Client: The target is a DUF3310 domain-containing protein from Pseudomonadales.

Target sequence: MVNHPPHYTGHPSGVECIEVAEHLPFCLGNAFEYLYLRDAKGNPLENIEKAIWYVNRHQETYPDKPALPEEAREALGMIVVHEPHPFGAAMLLIAGPQQCGSYDACMEMLKAEAERLRSGAAPRQAA

Starting minibinder: MTKRERLIKDVEQMKNRMIAQAGGEETPETERAIFRFLSEYVSFMMELPLEEAKKELEEILEMLQ

Predicted complex (target, then binder):
């Protein structure tokens, strides 16, 4: 789990990452956390690239995932509402119900965002 | 707040953010992305099949106009 930097004020939802991530398989939990904390430690581009790596790894090994219990589903919804596109969509695809092509769609959106950052655009932050 | 009232608030907030993020431009591409994402959000939060969630979202969007 990534440590918070000294000045991190928490996610605007007020919901902790662990409330969703602990219910996910290992790689998806890591992917979710890298996105959740993308601006809290390290740099956003590297964190997005790590999330992509973990989503791809999950797809390659155990593409299945369990459904979230109700409390975690509600926690995910509260987090997602505060996220700019594509991070809300990506988080929903990572932690929500598995659908055909969802991991590919998630990675496509995140790769496009990574490319936007490489071009010098500003990071998109939760609010 | 009821579950439906929260859903309507969430949809409005996320739609407005996505429009603002696109520079206020509601191109066909932006509109499709918004509808796709919000449909999935409604489907997830209400535990509805996607086609039912799309109908629910259409009603919500009409209410918000």
């Amino acid at each position: 789990m990534v440590n918070h930097p000294p000045h991190y004020t928490g996610h605007p939802s007020g919901v902790e990452c662990i409330e969703v991530a602990e219910h996910l398989p290992f790689c998806l939990g890591n992917a979710f956390e890298y996105l959740y904390l993308r601006d809290a430690k390290g740099n956003p581009l590297e964190n997005i690239e790590k999330a992509i790596w973990y989503v791809n790894r999950h797809q390659e090994t155990y593409p299945d995932k369990p459904a979230l219990p109700e409390e975690a589903r509600e926690a995910l919804g509260m987090i997602v509402v505060h996220e700019p596109h594509p991070f809300g969509a990506a988080m929903l695809l990572i932690a929500g119900p598995q659908q055909c092509g969802s991991y590919d769609a998630c990675m496509e959106m995140l790769k496009a965002e990574a490319e936007r950052l490489r071009s010098g655009a500003a990071p998109r932050q939760a609010a | 707040m009821t579950k439906r009232e929260r859903l309507i608030k969430d949809v409005e907030q996320m739609k407005n953010r996505m429009i603002a993020q696109a520079g206020g431009e509601e191109t066909p591409e932006t509109e499709r992305a918004i509808f796709r994402f919000l449909s999935e959000y409604v489907s997830f939060m209400m535990e509805l099949p996607l086609e039912e969630a799309k109908k629910e979202l259409e009603e919500i969007l009409e209410m918000l106009q």

Consultant: All the structures and binding effects here come from computation, not measurement.

Client: What happens with Gln13 to Asn plus Phe44 to Tyr in the binder?

Consultant: That mutant is predicted to be very harmful. Gln13, in the binder's first helix, rests against the target's Val81, and the shorter Asn loses that contact. Tyr44, in the second helix, keeps Phe's contacts with the target's Arg73, Leu76, Leu92, Gly96 and Pro97, but brings a hydroxyl into a largely nonpolar patch. Either mutation could be responsible.

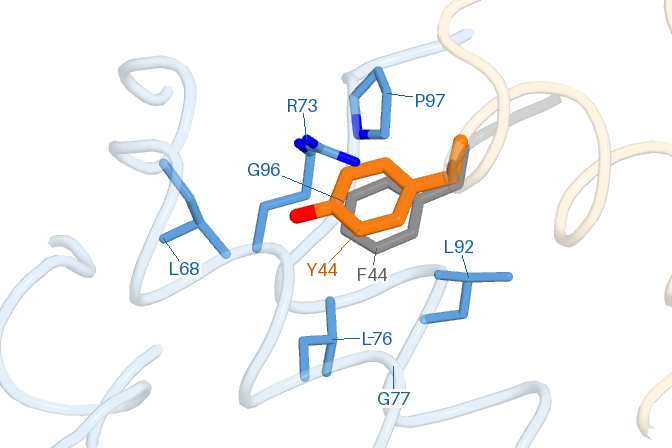
Phe44 to Tyr near the target's Arg73, Leu76, Leu92 and Pro97, with the old side chain gray, the new one orange and target residues blue. The close-ups each come from a single predicted structure, whose polar contacts are dashed; the description keeps to bonds found in a majority of the models.

Client: What about Arg17 to Ile?

Consultant: The prediction is again very harmful. From the first helix, Arg17 hydrogen-bonds to the target's backbone at Val81 and Ala127 and lies against His82 and Pro84. Ile is short and its side chain cannot form such bonds, a plausible cause, though the mutant's placement is too uncertain to describe new contacts.

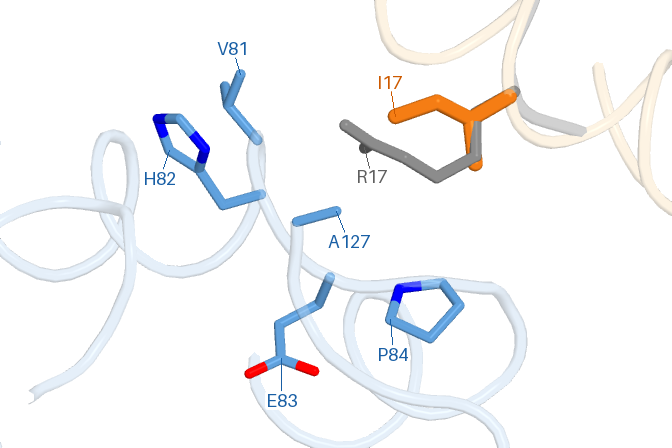
Arg17 to Ile, overlaid on the earlier pose, near the target's Val81, His82, Pro84 and Ala127.

Client: And Gln21 to Glu with Glu40 to Asp?

Consultant: These are predicted to be harmless but no improvement, so the starting design stays. Glu21, in the first helix, keeps Gln's hydrogen bond to the backbone of the target's His85, while its packing shifts from His85 and Arg124 to Pro84. Position 40, in the second helix, only grazes the target with either acid.

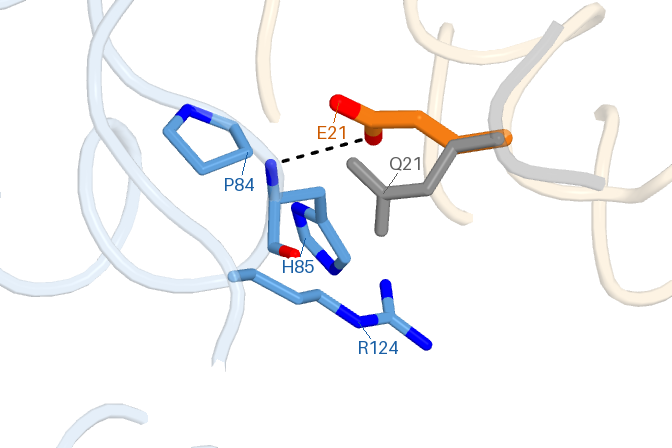
Gln21 to Glu beside the target's Pro84, His85 and Arg124.

Client: How does Gln13 to Ile fare?

Consultant: It is predicted to be helpful, and this becomes the best design so far. Both side chains lie against the target's Val81. The partner is unchanged, so the likely gain is chemical: a branched hydrocarbon suits valine better than a polar amide does.

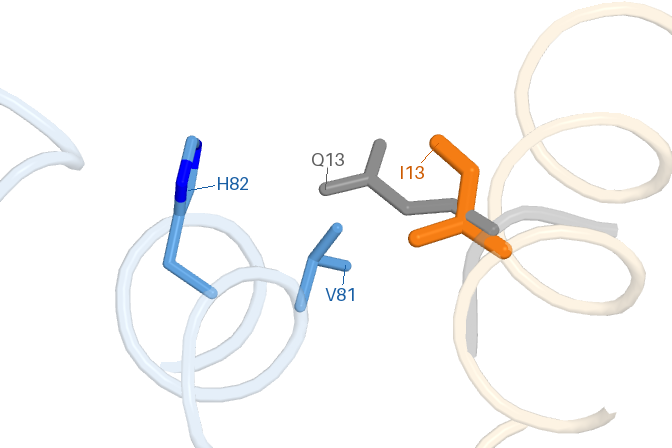
Gln13 to Ile beside the target's Val81 and His82.

Client: With Ile13 in place, what does Met14 to Val do?

Consultant: That one is predicted to be harmful. Met14, in the first helix, reaches the target's Val80 and Val81, whereas Val reaches only Val81. The binder's Phe37 also loses Val80, suggesting that the shorter side chain loosens this hydrophobic cluster.

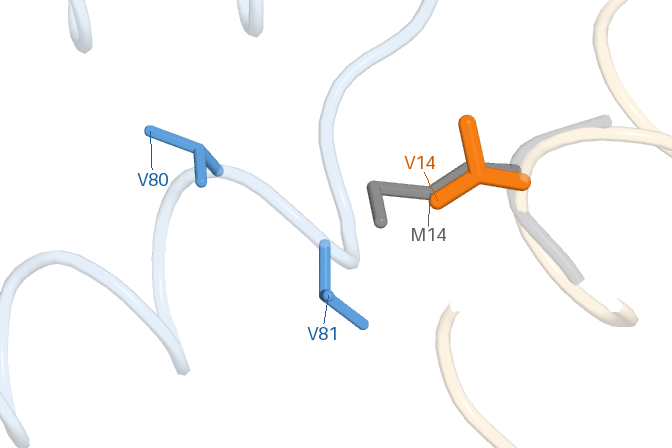
Met14 to Val beside the target's Val80 and Val81.

Client: Suppose Phe37 goes to Tyr and Glu47 to Asp?

Consultant: Together they are predicted to be harmful. Phe37, in the second helix, covers the target's Val80, Gly88 and Ala89, and Tyr gives up Val80. In the binder's following loop, Glu47 forms a salt bridge with the target's Arg73, which the shorter Asp hardly reaches. Either loss could matter.

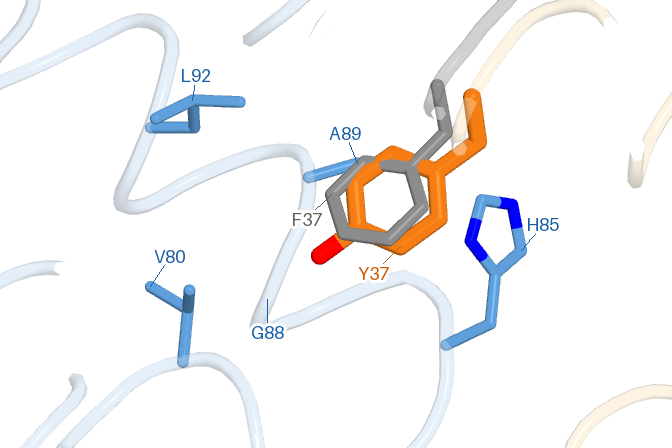
Phe37 to Tyr near the target's Val80, Gly88 and Ala89.

Client: What of Glu40 to Arg with Leu50 to Ile?

Consultant: The predicted effect is neutral, so neither is kept. Glu40 only brushes the target's Leu92, while Arg hydrogen-bonds to the backbone of its Cys100. In the binder's third helix, Ile50 loses Leu's faint contact with the target's Gln99. The added hydrogen bond brings no evident net gain.

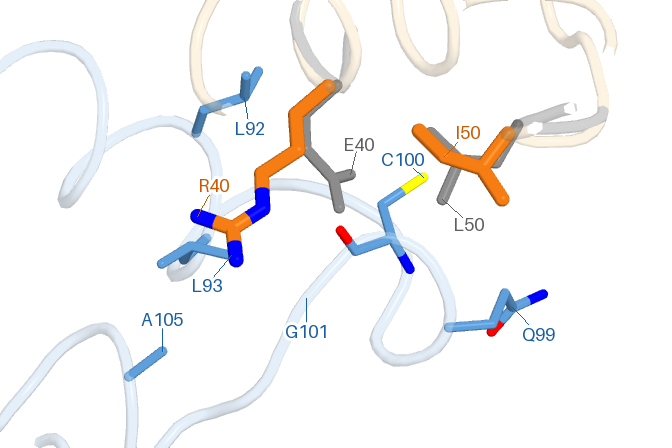
Glu40 to Arg and Leu50 to Ile near the target's Leu92, Gln99 and Cys100.

Client: And Gln21 to Ile with Phe44 to Trp?

Consultant: This mutant is predicted to be strongly harmful. It has no reliable modelled position, so any explanation is tentative. Ile21 cannot make Gln's side-chain hydrogen bond to the target's His85 backbone, and Trp44 may be too bulky for the patch around the target's Leu76 and Leu92.

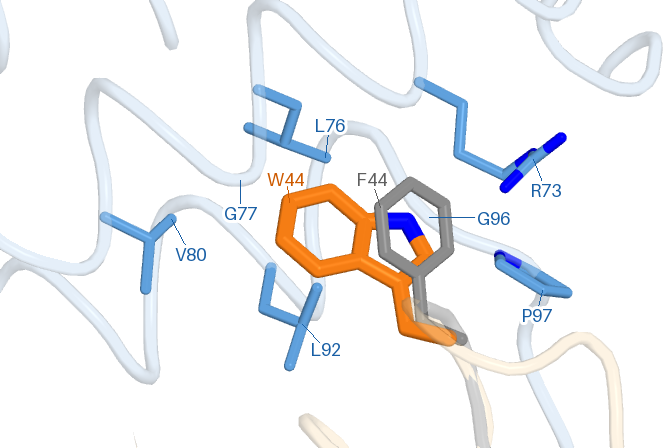
Phe44 to Trp, overlaid on the earlier pose, near the target's Arg73, Leu76, Leu92 and Pro97.

Client: How about Ala33 to Glu with Val42 to Thr?

Consultant: The pair is predicted to be helpful, and both join Ile13 in the best design so far. Neither of these second-helix positions had a lasting target contact. Glu33 now lies against the target's His85 and hydrogen-bonds to it, while Thr42 still makes none. A carboxylate is a good partner for histidine, making Glu33 the likelier contributor, but the two are not tested separately.

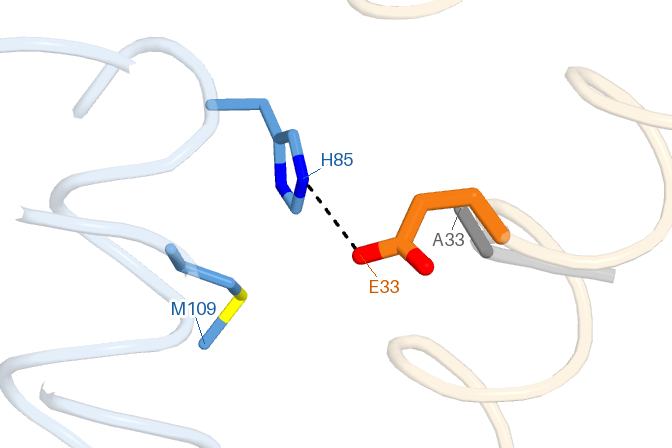
Ala33 to Glu near the target's His85 and Met109.

Client: What does Met45 to Tyr do on that background?

Consultant: It is predicted to be harmless, with no benefit, and is left out. Here position 45, in the second helix, only skims the target's Arg73 as either Met or Tyr, so the ring seems to find little to pack against.

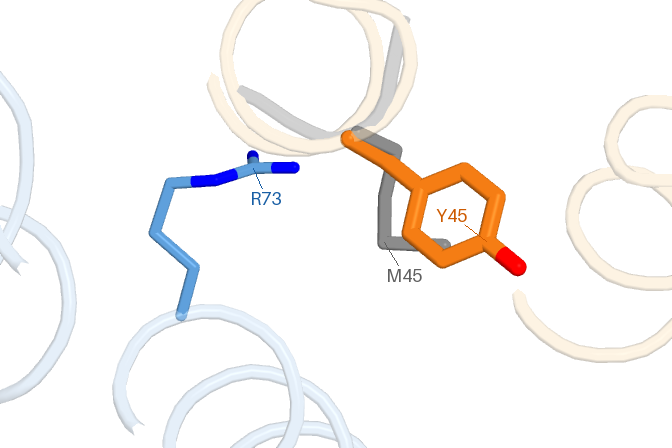
Met45 to Tyr beside the target's Arg73.

Client: And Arg17 to Glu?

Consultant: Reversing that charge is predicted to be harmful. In the best design so far, Arg17 hydrogen-bonds to the target's backbone at Val81 and Glu83 and packs against Glu83 and Pro84. Glu17 retains just a light touch on Val81. It cannot donate hydrogen bonds to backbone carbonyls, and the target's Glu83 may repel it.

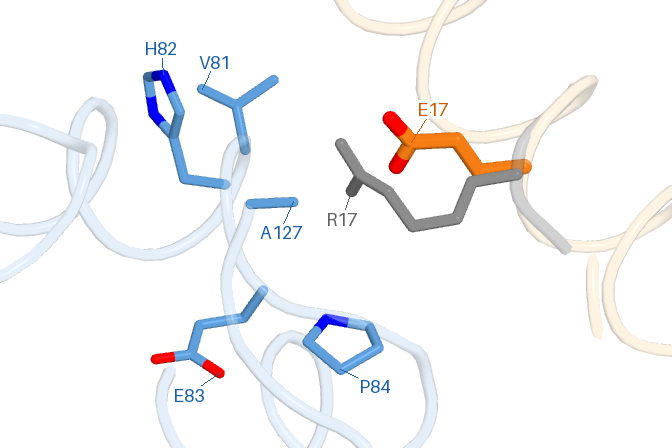
Arg17 to Glu near the target's Val81, Glu83 and Pro84.

Client: What comes of Met18 to Leu with Arg36 to Gln?

Consultant: A very harmful effect is predicted. Leu18, in the first helix, meets the target's His85 as Met did. Gln36, in the second, loses Arg's faint contacts with the target's Ala105 and Met109, and the binder's Arg17 drops its bond to the Glu83 backbone. These modest shifts don't fully explain so large a setback.

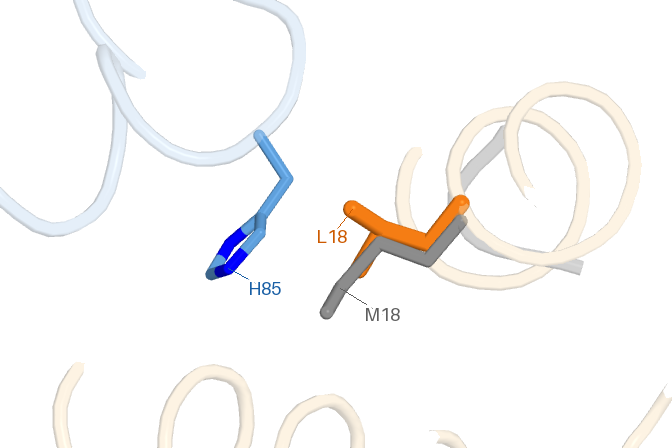
Met18 to Leu beside the target's His85.

Client: What if Lys3 goes to Arg and Phe44 to Tyr?

Consultant: That combination is predicted to be harmful. Arg3, early in the first helix, leaves a positive charge near the target's Arg73, just as Lys did. Tyr44 gains a hydrogen bond to Arg73's backbone but loses contact with the target's Gly77. Both Tyr44 mutants fare poorly, hinting that the hydroxyl is unwelcome, although each carries another mutation.

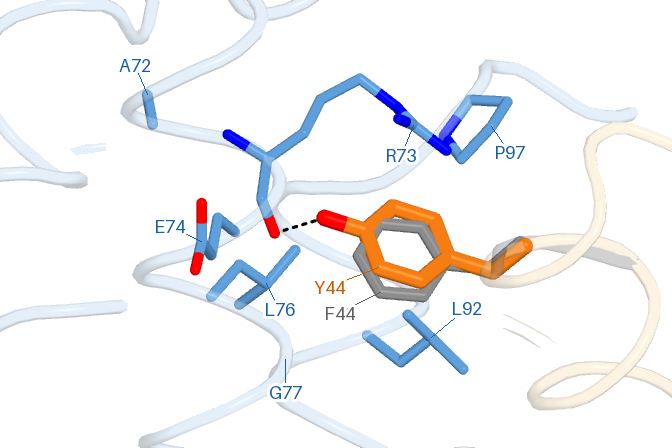
Phe44 to Tyr near the target's Arg73, Leu76, Gly77 and Leu92.

Client: And Arg6 to Pro?

Consultant: Proline there is predicted to be harmful. Arg6 only grazes the target's Met78, and Pro has no consistent contact. Such a small loss explains little; more probably proline, lacking a backbone NH, disturbs the binder's first helix.

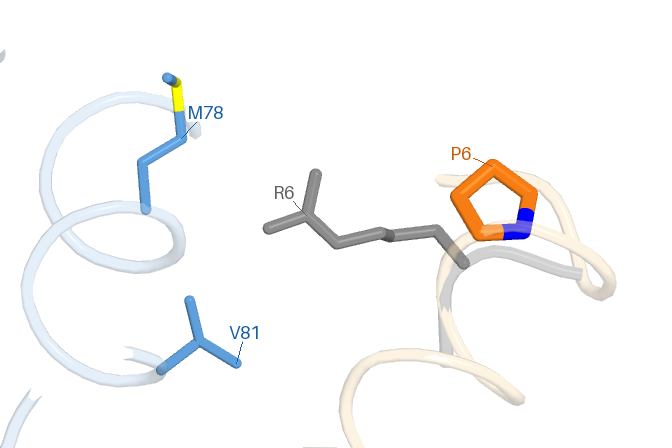
Arg6 to Pro near the target's Met78 and Val81.

Client: How do Asp10 to Phe and Arg17 to Lys fare together?

Consultant: They are predicted to be severely harmful. In the first helix, Phe10 adds the target's Val80 to Asp's contact with Val81. But Lys17 loses Arg's bonds to the target's backbone, and the binder's Glu33 comes away from the target's His85. Keeping the positive charge does not preserve those bonds, though the bulky Phe10 may share the blame.

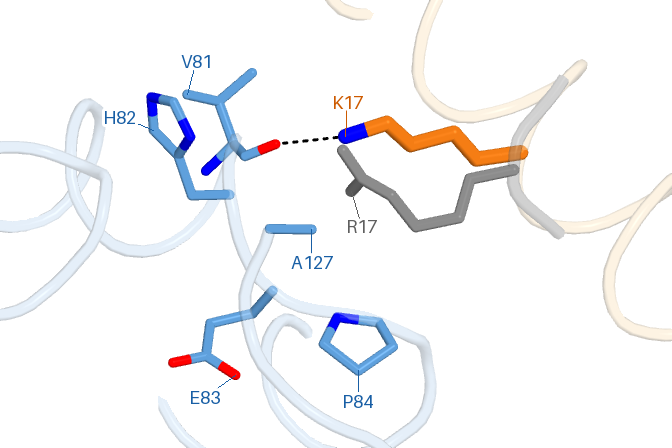
Arg17 to Lys near the target's Val81, Glu83, Pro84 and Ala127.

Client: What about Arg6 to Leu with Met14 to Leu?

Consultant: This too is predicted to be very harmful. Leu6 loses Arg's slight contact with the target's Met78, and Leu14 touches the target's Val81 as Met does in this design. The contacts don't account for the result. As with Val14, a branched side chain may fit less well than flexible Met, but Leu6 could also contribute.

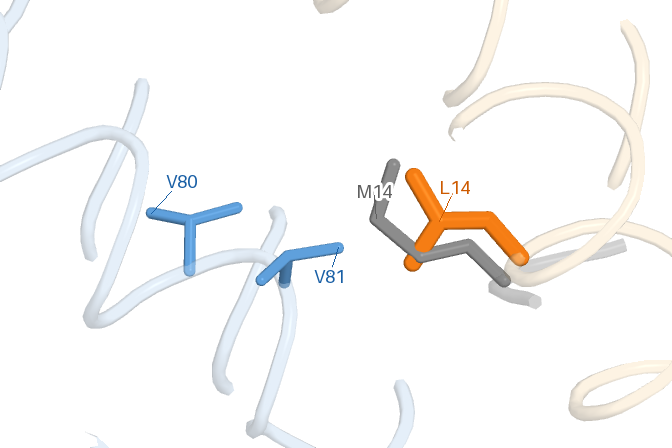
Met14 to Leu beside the target's Val80 and Val81.

Client: And Thr30 to Val with Glu40 to Trp?

Consultant: These are predicted to be helpful, and both enter the best design so far. Position 30, in the second helix, stays clear of the target. Glu40 rested only on the target's Cys100, whereas Trp spreads across Ala89, Leu93, Cys100, Gly101, Ala105 and Met109 and hydrogen-bonds to the Cys100 backbone. The binder's Arg36 also gains a salt bridge with the target's Glu108. Since Arg40 made a similar hydrogen bond without benefit, covering this hydrophobic surface probably matters most, though Val30's share is unknown.

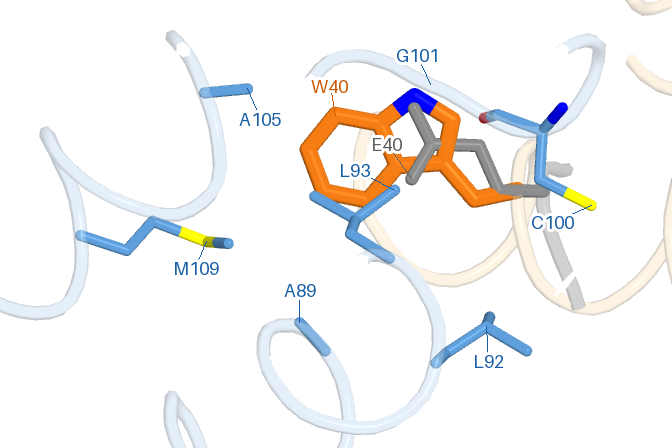
Glu40 to Trp among the target's Ala89, Leu93, Cys100, Gly101, Ala105 and Met109.

Client: What happens with Arg17 to Gln plus Ala20 to Glu?

Consultant: The pair is predicted to be harmless, without improving anything, so it is not kept. Gln17 loses Arg's hydrogen bonds and only brushes the target's Val81, Glu83 and Pro84. Position 20, also in the first helix, has no lasting contact either way. A new salt bridge from the binder's Arg6 to the target's Glu74 may compensate, or Trp40 may reduce reliance on Arg17. Either way, Arg17's bonds are not always essential in the predictions.

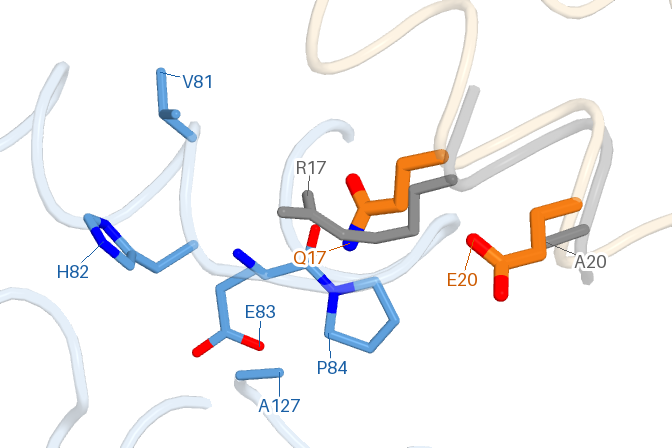
Arg17 to Gln and Ala20 to Glu near the target's Val81, Glu83 and Pro84.

Client: Which design comes out best overall?

Consultant: The one carrying Gln13 to Ile, Thr30 to Val, Ala33 to Glu, Glu40 to Trp and Val42 to Thr. It is predicted to be far better than the start, with a confidently modelled interface.

Final sequence: MTKRERLIKDVEIMKNRMIAQAGGEETPEVEREIFRFLSWYTSFMMELPLEEAKKELEEILEMLQ

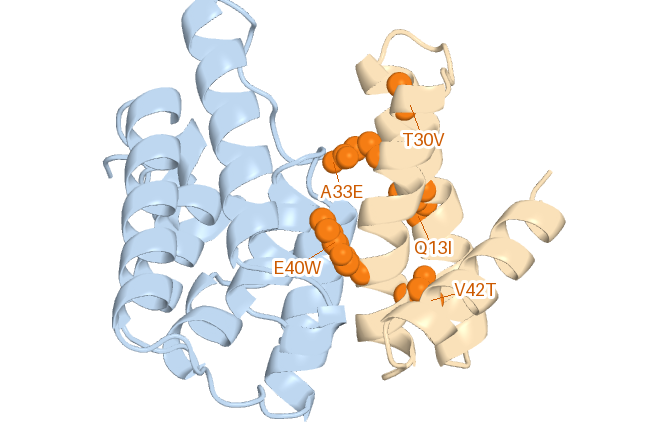
The final complex, with the target pale blue, the binder pale orange and side chains that differ from the start as orange spheres.

Client: So what does this target want from a binder?

Consultant: The predictions favor an aromatic face on the binder's second helix: Phe37 over the target's Val80, Gly88 and Ala89, Trp40 between Leu93 and Met109, Tyr41 against Val80 and Leu92, and Phe44 by Leu76 and Leu92. On the first helix they favor Met14 against the target's Val81, Met18 against its His85, and Ile at 13, although that residue's direct contact does not persist in the final model.

Around this core, they favor polar side chains long enough to reach a partner: Glu33 to the target's His85, Gln or Glu at 21 to the His85 backbone, Arg36 to Glu108 and Glu47 to Arg73. Arg is the safest choice at 17, with Gln tolerated in one paired mutant.

They disfavor Pro at 6, Val at 14, and Ile or Glu at 17. With less certainty, because the mutations come in pairs, they also argue against Asn13, Leu14, Lys17, Asp47 and replacing Phe37 or Phe44 with a larger aromatic residue.